The target is an electron transfer flavoprotein subunit alpha/FixB family protein from Betaproteobacteria, possibly a single domain of it: MKHILVIAKHNQAEALRVAAGLTLLNDAVRVIVPGPLAQTPAVTEQTEVLDFAEVPCEELADAPAPAAVIATAILESQVLYVI

The starting binder is a nanobody: QVQLQESGGGLVAAGGSLRLSCAASGNISGINLMGWYRQAPGKERELVASISSRGTTIYADSVKGRFTISRDNAKNTVYLAMASLKPEDTAVYYCAAFARVPAGPRRRYLKLEGYWGQGTQVTVSS

The predicted pose of the binder on its target:
Amino acid sequence: MKHILVIAKHNQAEALRVAAGLTLLNDAVRVIVPGPLAQTPAVTEQTEVLDFAEVPCEELADAPAPAAVIATAILESQVLYVI
Amino acid sequence: QVQLQESGGGLVAAGGSLRLSCAASGNISGINLMGWYRQAPGKERELVASISSRGTTIYADSVKGRFTISRDNAKNTVYLAMASLKPEDTAVYYCAAFARVPAGPRRRYLKLEGYWGQGTQVTVSS
């Protein structure tokens, strides 16, 4: 079991879809979205898929300490995707 | 819904030591990261050290090797042991706690909420 971090930086819908696919293996997946989650159907549908799969998805748009949160998440993971 | 109480600041000579404490109370179940920030006159608030609920620590480069953050989960308290203090460590030190809360339509994702203490002054004389 690997701890996988997906950072949804450039293409949120693709990042979330990739994260959902990664759960098909015996790996622990979590998602960080540095900016505001888009309220598009594509992104909203993927947040529902991740919620169903029990993949944490954390939005940091107005977070008080985004750098510390991101750094901690990276240190706690073995595999990192930035999409 | 989270209250943070800081203690342990004060005046100390260069090379000295201090230990800051921050006790969290209230609705603490969602807290996954706690830490210390500081703000010196004329500067922006900066991270000093943080510790996650899993024990992962981060230190600012300027304090590595001199400061140690630790956490007592039973007391919901974090500590900052400060050694080899320098005049440039003079600042107001703020305890911070960050909690993940459900957010968005149908509560499908998490947002980070932040809580701050009132600050405690640390003054290091040369």

The site has two parts. A target helix running through Ala68, Val69, Ala71, Thr72, Leu75 and Glu76 meets the binder's CDR1 and CDR2. An acidic stretch, from helical Glu48 and Asp51 to the Cys57–Glu59 strand, meets CDR3. Residues are numbered sequentially along each chain, without an antibody scheme. All structures and binding outcomes here come from computation, not measurement. Each mutant is compared with the baseline, the best design up to that point.

Mutant p.Ser52Asn/p.Tyr109Ile/p.Leu112Lys scores far below the starting design. In the baseline, Ser52 of CDR2 hydrogen-bonds to target Glu76, while in CDR3 Tyr109 rests on target Leu37, Cys57 and Glu59, and Leu112 on Leu60 and Val69. The mutant has no reliable docked position. Placing a lysine against hydrophobic residues could be costly, but the three edits cannot be separated.

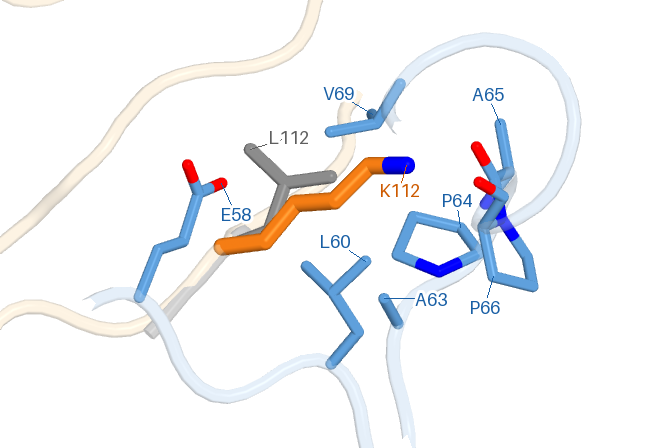
The p.Leu112Lys edit, overlaid on the baseline pose near target Leu60 and Val69, with the old side chain gray, the new one orange and target residues blue. Each close-up shows one of several predicted models, with close polar atoms joined by dashes; the discussion ignores those that don't recur across predictions.

The p.Leu33Tyr/p.Arg100Lys/p.Arg108Gly mutant is predicted to destabilize the complex severely. Baseline Leu33, in CDR1, lies against target Ala68 and Val69; in CDR3, Arg100 touches Glu58 and Arg108 forms a salt bridge with Asp51. Again the binder cannot be placed with confidence. Crowding at the helix or a more flexible CDR3 might be responsible.

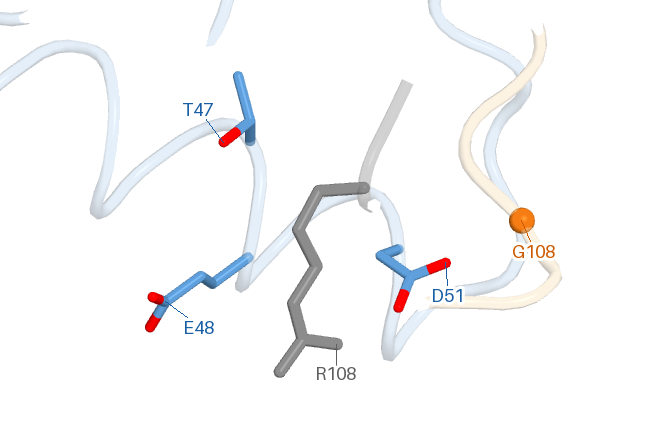
The p.Arg108Gly edit, overlaid on the baseline pose beside target Thr47, Glu48 and Asp51.

With p.Leu110Phe, the design is far superior by the score and becomes the baseline. Both side chains lie against target Glu58, and both backbones hydrogen-bond to Cys57 and Glu59, pairing CDR3 with the target strand. The differences appear nearby: binder Arg106 now touches Asp51, and Arg107 and Arg108 make backbone hydrogen bonds to it, although Arg108 leaves Glu48. The aromatic ring may help seat the whole loop.

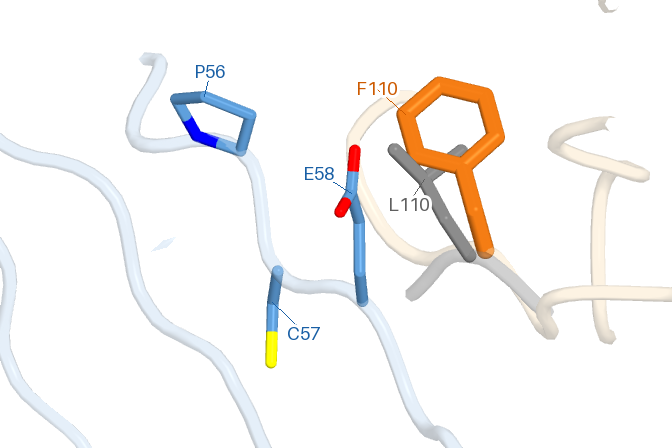
The p.Leu110Phe edit beside target Pro56, Cys57 and Glu58.

The pair p.Arg54Thr/p.Arg107Asn is predicted to be harmful. In CDR2, Arg54 leans on target Glu76, and threonine replaces this contact with a hydrogen bond. Asn107 retains the backbone bond to Asp51. Both edits remove positive charge near acidic residues, a plausible cost that this mutant cannot apportion.

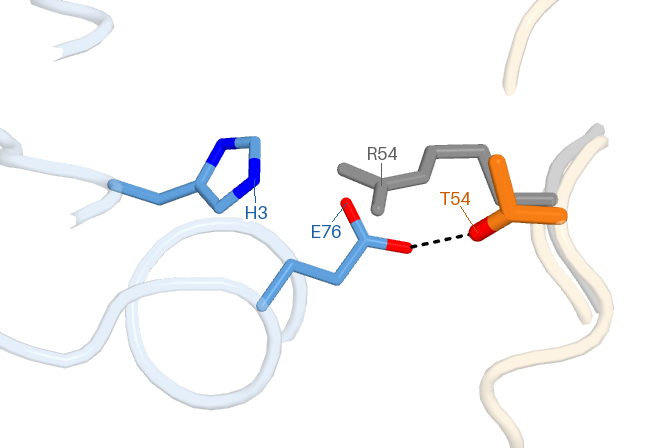
The p.Arg54Thr edit near target His3 and Glu76.

Mutant p.Ile58Leu/p.Phe98Trp scores about level with the baseline, which stays. CDR2 position 58 keeps target Ala71 and Leu75 while trading Thr72 for Ala68. In CDR3, Trp98 still touches Val69 and exchanges phenylalanine's packing on Pro64 for a hydrogen bond to its backbone. Both positions seem to accept a similar side chain, unless opposing effects cancel.

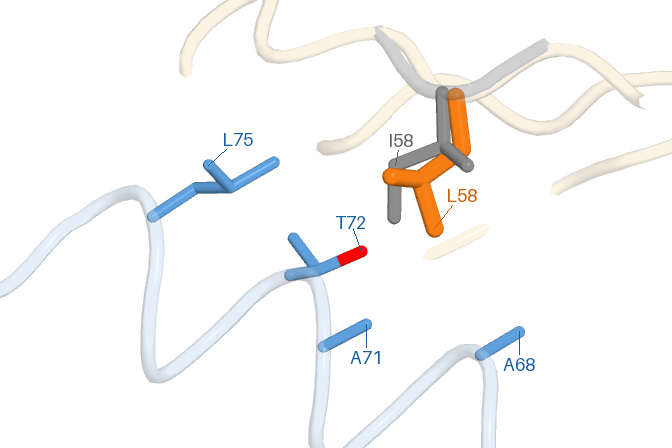
The p.Ile58Leu edit among target Ala68, Ala71, Thr72 and Leu75.

Next, p.Ser52Gly/p.Arg107Tyr/p.Phe110Tyr is far inferior by the score. Gly52 loses the hydrogen bond to target Glu76 and only grazes Thr72. Both tyrosines preserve their predecessors' contacts, and new ones from binder Phe98 to Ala65 and Lys111 to Glu59 do not compensate. The missing serine hydroxyl and arginine charge are both suspects, and the hydroxyl added at 110 cannot be cleared.

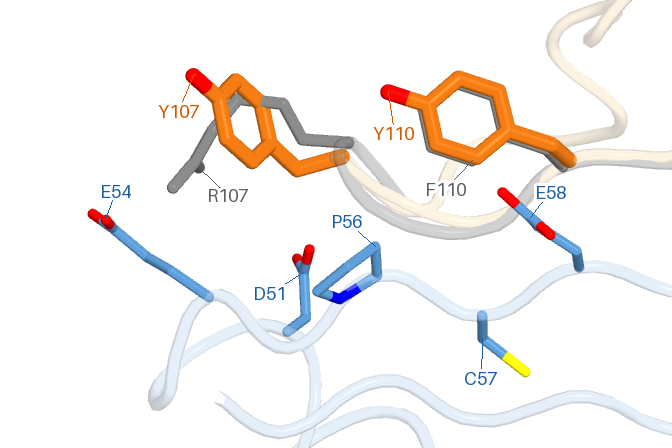
The p.Phe110Tyr and p.Arg107Tyr edits along target Asp51, Glu54 and Pro56–Glu58.

Mutant p.Arg106Ser/p.Lys111Gly is predicted to destabilize the complex greatly. Baseline Arg106 spans target Glu48 and Asp51, forming a salt bridge with Glu48, and Lys111 lies against Glu59. The short replacements hardly reach the target. Binder Arg108 also loses its backbone bond to Asp51, and Phe98 slips off Val69. This acidic surface appears to favor long, positive side chains.

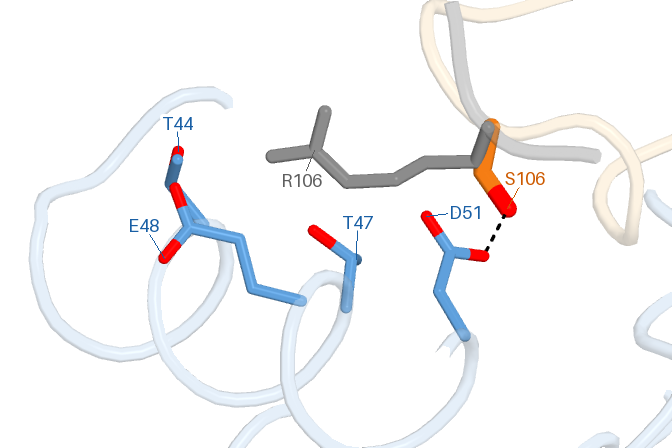
The p.Arg106Ser edit facing target Thr44, Thr47, Glu48 and Asp51.

On its own, p.Tyr109Glu scores far below the baseline. Tyrosine covers target Leu37 and Cys57 and hydrogen-bonds to Glu59, whereas the glutamate mutant yields no dependable pose. A carboxylate here would probably sit against nonpolar groups and beside another negative charge, both unfavorable.

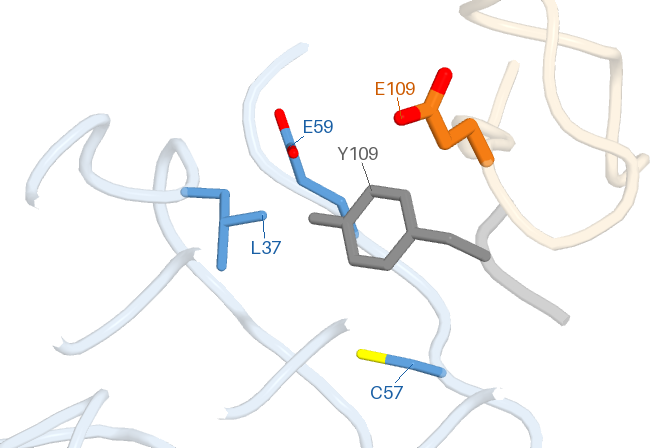
The p.Tyr109Glu edit, overlaid on the baseline pose at target Leu37, Cys57 and Glu59.

Mutant p.Arg106His/p.Tyr109Leu is inferior by the score. His106 touches target Thr47, Glu48 and Asp51 but, being shorter and mostly neutral, makes no salt bridge. Leu109 keeps Leu37 and Cys57 and lets go of Glu59. Binder Arg100 also comes close to the like-charged target Arg30. Either edit could account for the decline.

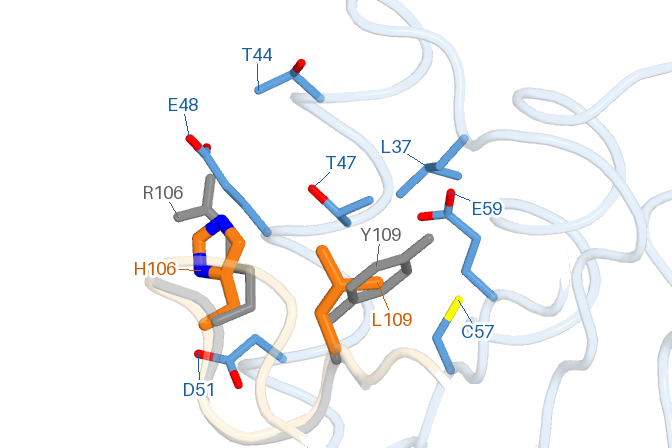
The p.Arg106His and p.Tyr109Leu edits with target Glu48, Asp51, Leu37, Cys57 and Glu59.

The combination p.Ile58Val/p.Arg106Ser/p.Phe110Leu is predicted to be very harmful. The smaller Val58 holds target Ala71 but loses Thr72 and Leu75, and Ser106 makes no lasting contact. Leu110 keeps the strand pairing, while binder Arg107 loses its bond to Asp51. Phe98 shifts from Val69 to Ala65, and Lys111 gains a salt bridge with Glu59. Undoing the helpful phenylalanine probably contributes, alongside the other two edits.

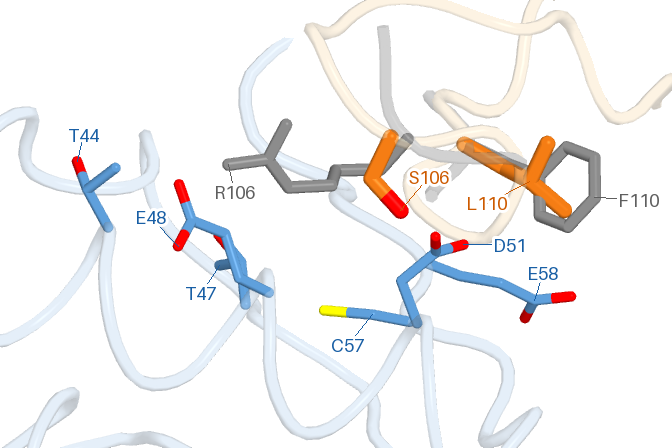
The p.Phe110Leu and p.Arg106Ser edits near target Glu48, Asp51, Cys57 and Glu58.

Tested alone, p.Arg107Asn scores below the baseline. The backbone hydrogen bond to target Asp51 survives, so the contacts do not explain the result. Longer-range attraction to the acidic surface, or an influence on loop shape, may favor arginine. This edit could also account for the earlier decline when it accompanied p.Arg54Thr.

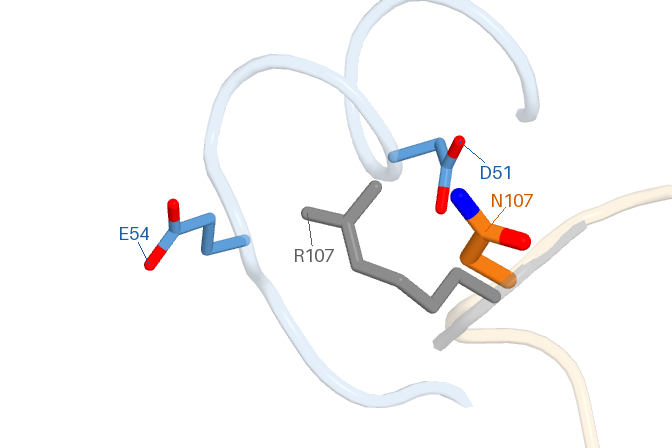
The p.Arg107Asn edit near target Asp51 and Glu54.

Mutant p.Phe98Tyr/p.Lys111Arg is predicted to be harmless but no real gain, and is not carried forward. Tyr98 keeps the packing on target Pro64 and Val69 and adds hydrogen bonds to the backbone of Pro64 and Ala65. Arg111 turns a simple contact with Glu59 into a salt bridge. New polar bonds may do little more than repay the cost of displacing water.

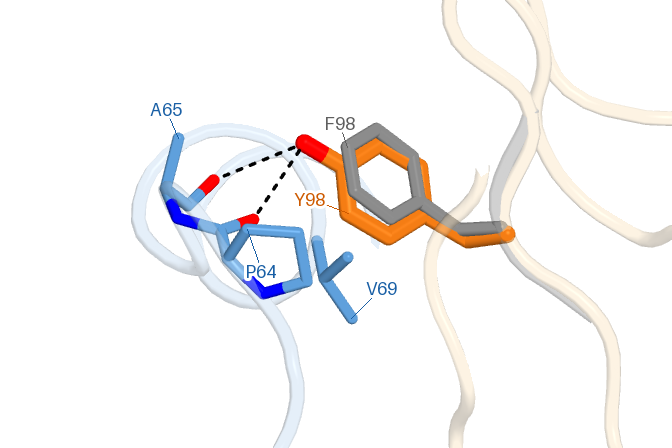
The p.Phe98Tyr edit beside target Pro64, Ala65 and Val69.

For p.Ser52Thr/p.Thr56Val/p.Gly114Arg, the prediction is a strongly destabilized complex. In baseline CDR2, Ser52 and Thr56 both hydrogen-bond to target Glu76, and Thr56 also rests on Thr72 and Leu75. Gly114 of CDR3 just brushes Pro64. No credible pose emerges for the mutant. Valine lacks the hydroxyl, threonine adds a branch and arginine needs far more room than glycine, so any of them might interfere.

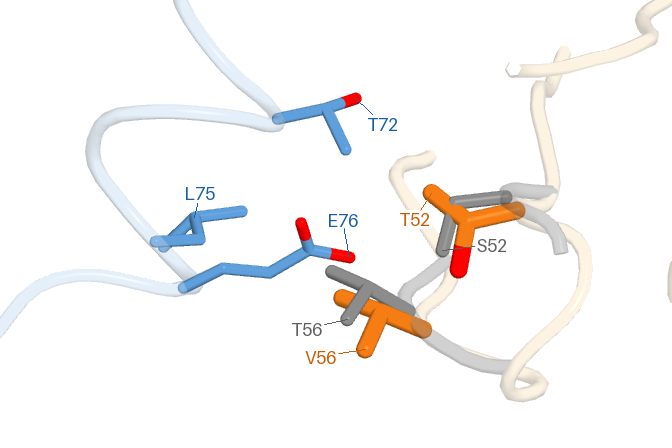
The p.Thr56Val and p.Ser52Thr edits, overlaid on the baseline pose at target Thr72, Leu75 and Glu76.

Mutant p.Phe98His/p.Arg108Tyr/p.Lys111Arg is predicted to stabilize the complex, and all three edits enter the baseline. His98 hydrogen-bonds to the backbone of target Pro64 and stays against Val69. Tyr108 gives up arginine's salt bridge with Glu54 but still lies against that residue and keeps the backbone bonds to Asp51 and Cys57. Arg111 forms a salt bridge with Glu59, while binder Arg100 approaches target Arg30. No edit can be credited alone, but position 108 evidently does not require a charge.

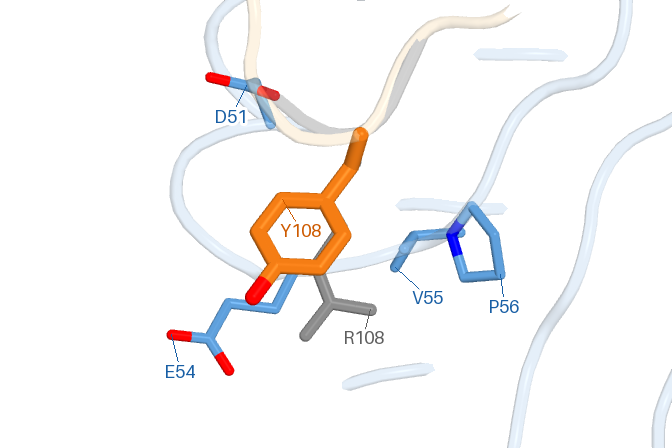
The p.Arg108Tyr edit against target Asp51, Glu54, Val55 and Pro56.

Against this baseline, p.Leu33Ile/p.Tyr109His/p.Gly114Lys scores far lower. Before the edits, Leu33 fits against target Ala68, Val69 and Thr72, Tyr109 covers Leu37, Cys57 and Glu59, and Gly114 skims Pro64. Afterwards the docking is too uncertain to read contacts. Altered branching at 33, a more polar ring at 109 and bulk at 114 are all possible causes.

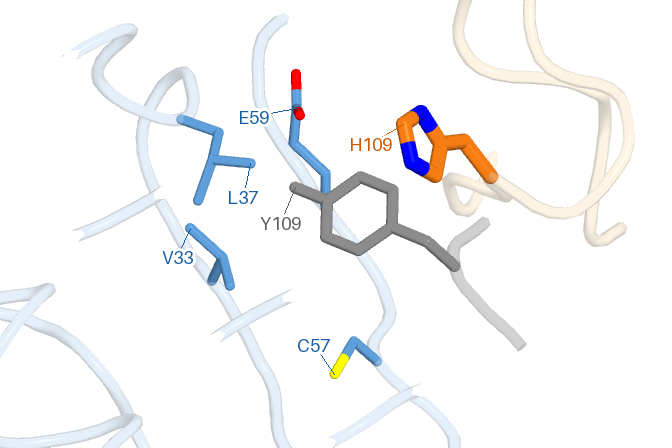
The p.Tyr109His edit, overlaid on the baseline pose near target Val33, Leu37, Cys57 and Glu59.

By itself, p.Tyr109Leu is predicted to be roughly neutral, and the baseline stands. Leucine retains target Leu37 and Cys57 but drops the hydrogen bond to Glu59. Binder Arg111 loses its salt bridge there too, while Tyr108 gains packing on Asp51 and Phe110 on Glu58. Hydrophobic cover thus seems to matter more at 109 than the hydroxyl. By inference, His106 is the likelier cause of the earlier decline with this leucine.

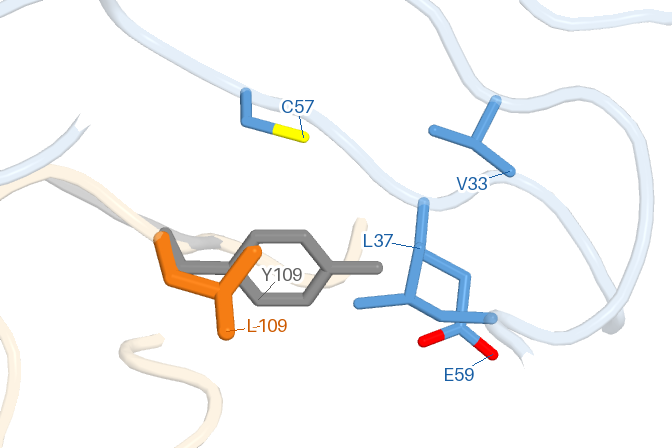
The p.Tyr109Leu edit among target Val33, Leu37, Cys57 and Glu59.

Mutant p.Arg100Thr/p.Tyr109Leu is superior by the score and becomes the baseline. Arg100 forms a salt bridge with target Glu58 but sits close to target Arg30; threonine hydrogen-bonds to Glu58 without that opposing positive charge. Leu109 and its neighbors behave as in the preceding mutant, with binder Phe110 now also touching Pro56. Since leucine alone changes little, the gain points to Thr100, probably through relief of repulsion.

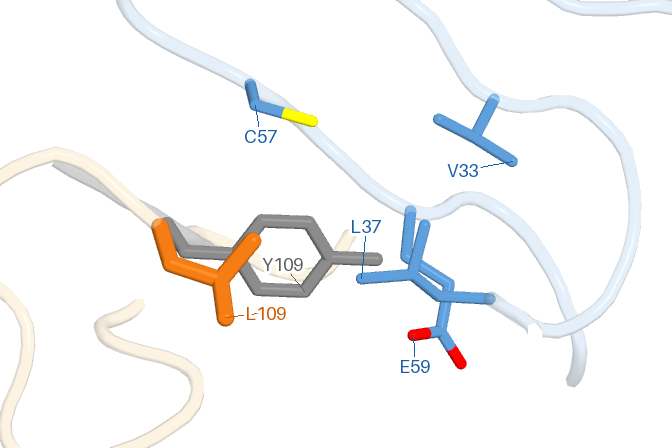
The p.Tyr109Leu edit of this double mutant, with target Val33, Leu37, Cys57 and Glu59.

This last baseline is the best design overall, scoring far above the start with a confidently predicted interface. It carries p.Phe98His/p.Arg100Thr/p.Arg108Tyr/p.Tyr109Leu/p.Leu110Phe/p.Lys111Arg, all in CDR3: QVQLQESGGGLVAAGGSLRLSCAASGNISGINLMGWYRQAPGKERELVASISSRGTTIYADSVKGRFTISRDNAKNTVYLAMASLKPEDTAVYYCAAHATVPAGPRRYLFRLEGYWGQGTQVTVSS

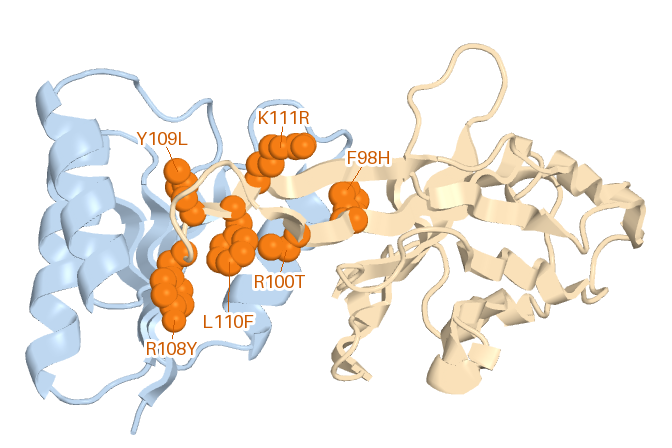
The final complex, with the target pale blue, the binder pale orange and side chains that differ from the start as orange spheres.

The predictions favor a CDR3 whose backbone, at binder positions 108, 110 and 112, pairs with the target's Cys57–Glu59 strand. Around it they favor phenylalanine at 110 over Pro56 and Glu58, leucine or tyrosine at 109 against Leu37, and leucine at 112 against Leu60 and Val69. Charge should be placed selectively: arginine suits 106 and 107 near target Glu48 and Asp51, but a small neutral hydroxyl suits 100, where target Arg30 is close. Tyrosine fits at 108, and 98 accommodates several rings, with histidine bonding to the backbone of Pro64 and Ala65.

On the target helix, the favored design keeps nonpolar Leu33 and Ile58, and surrounds target Glu76 with the hydroxyls of binder Ser52 and Thr56 and the charge of Arg54, though none of these is tested alone. The clearest things to avoid are an acid at 109 and asparagine in place of Arg107. With less certainty, because they appear only in combinations, the predictions also disfavor shortening Arg106, disturbing Leu33 or the CDR2 hydroxyls, putting a charge at 112 and replacing Gly114 with a long basic side chain.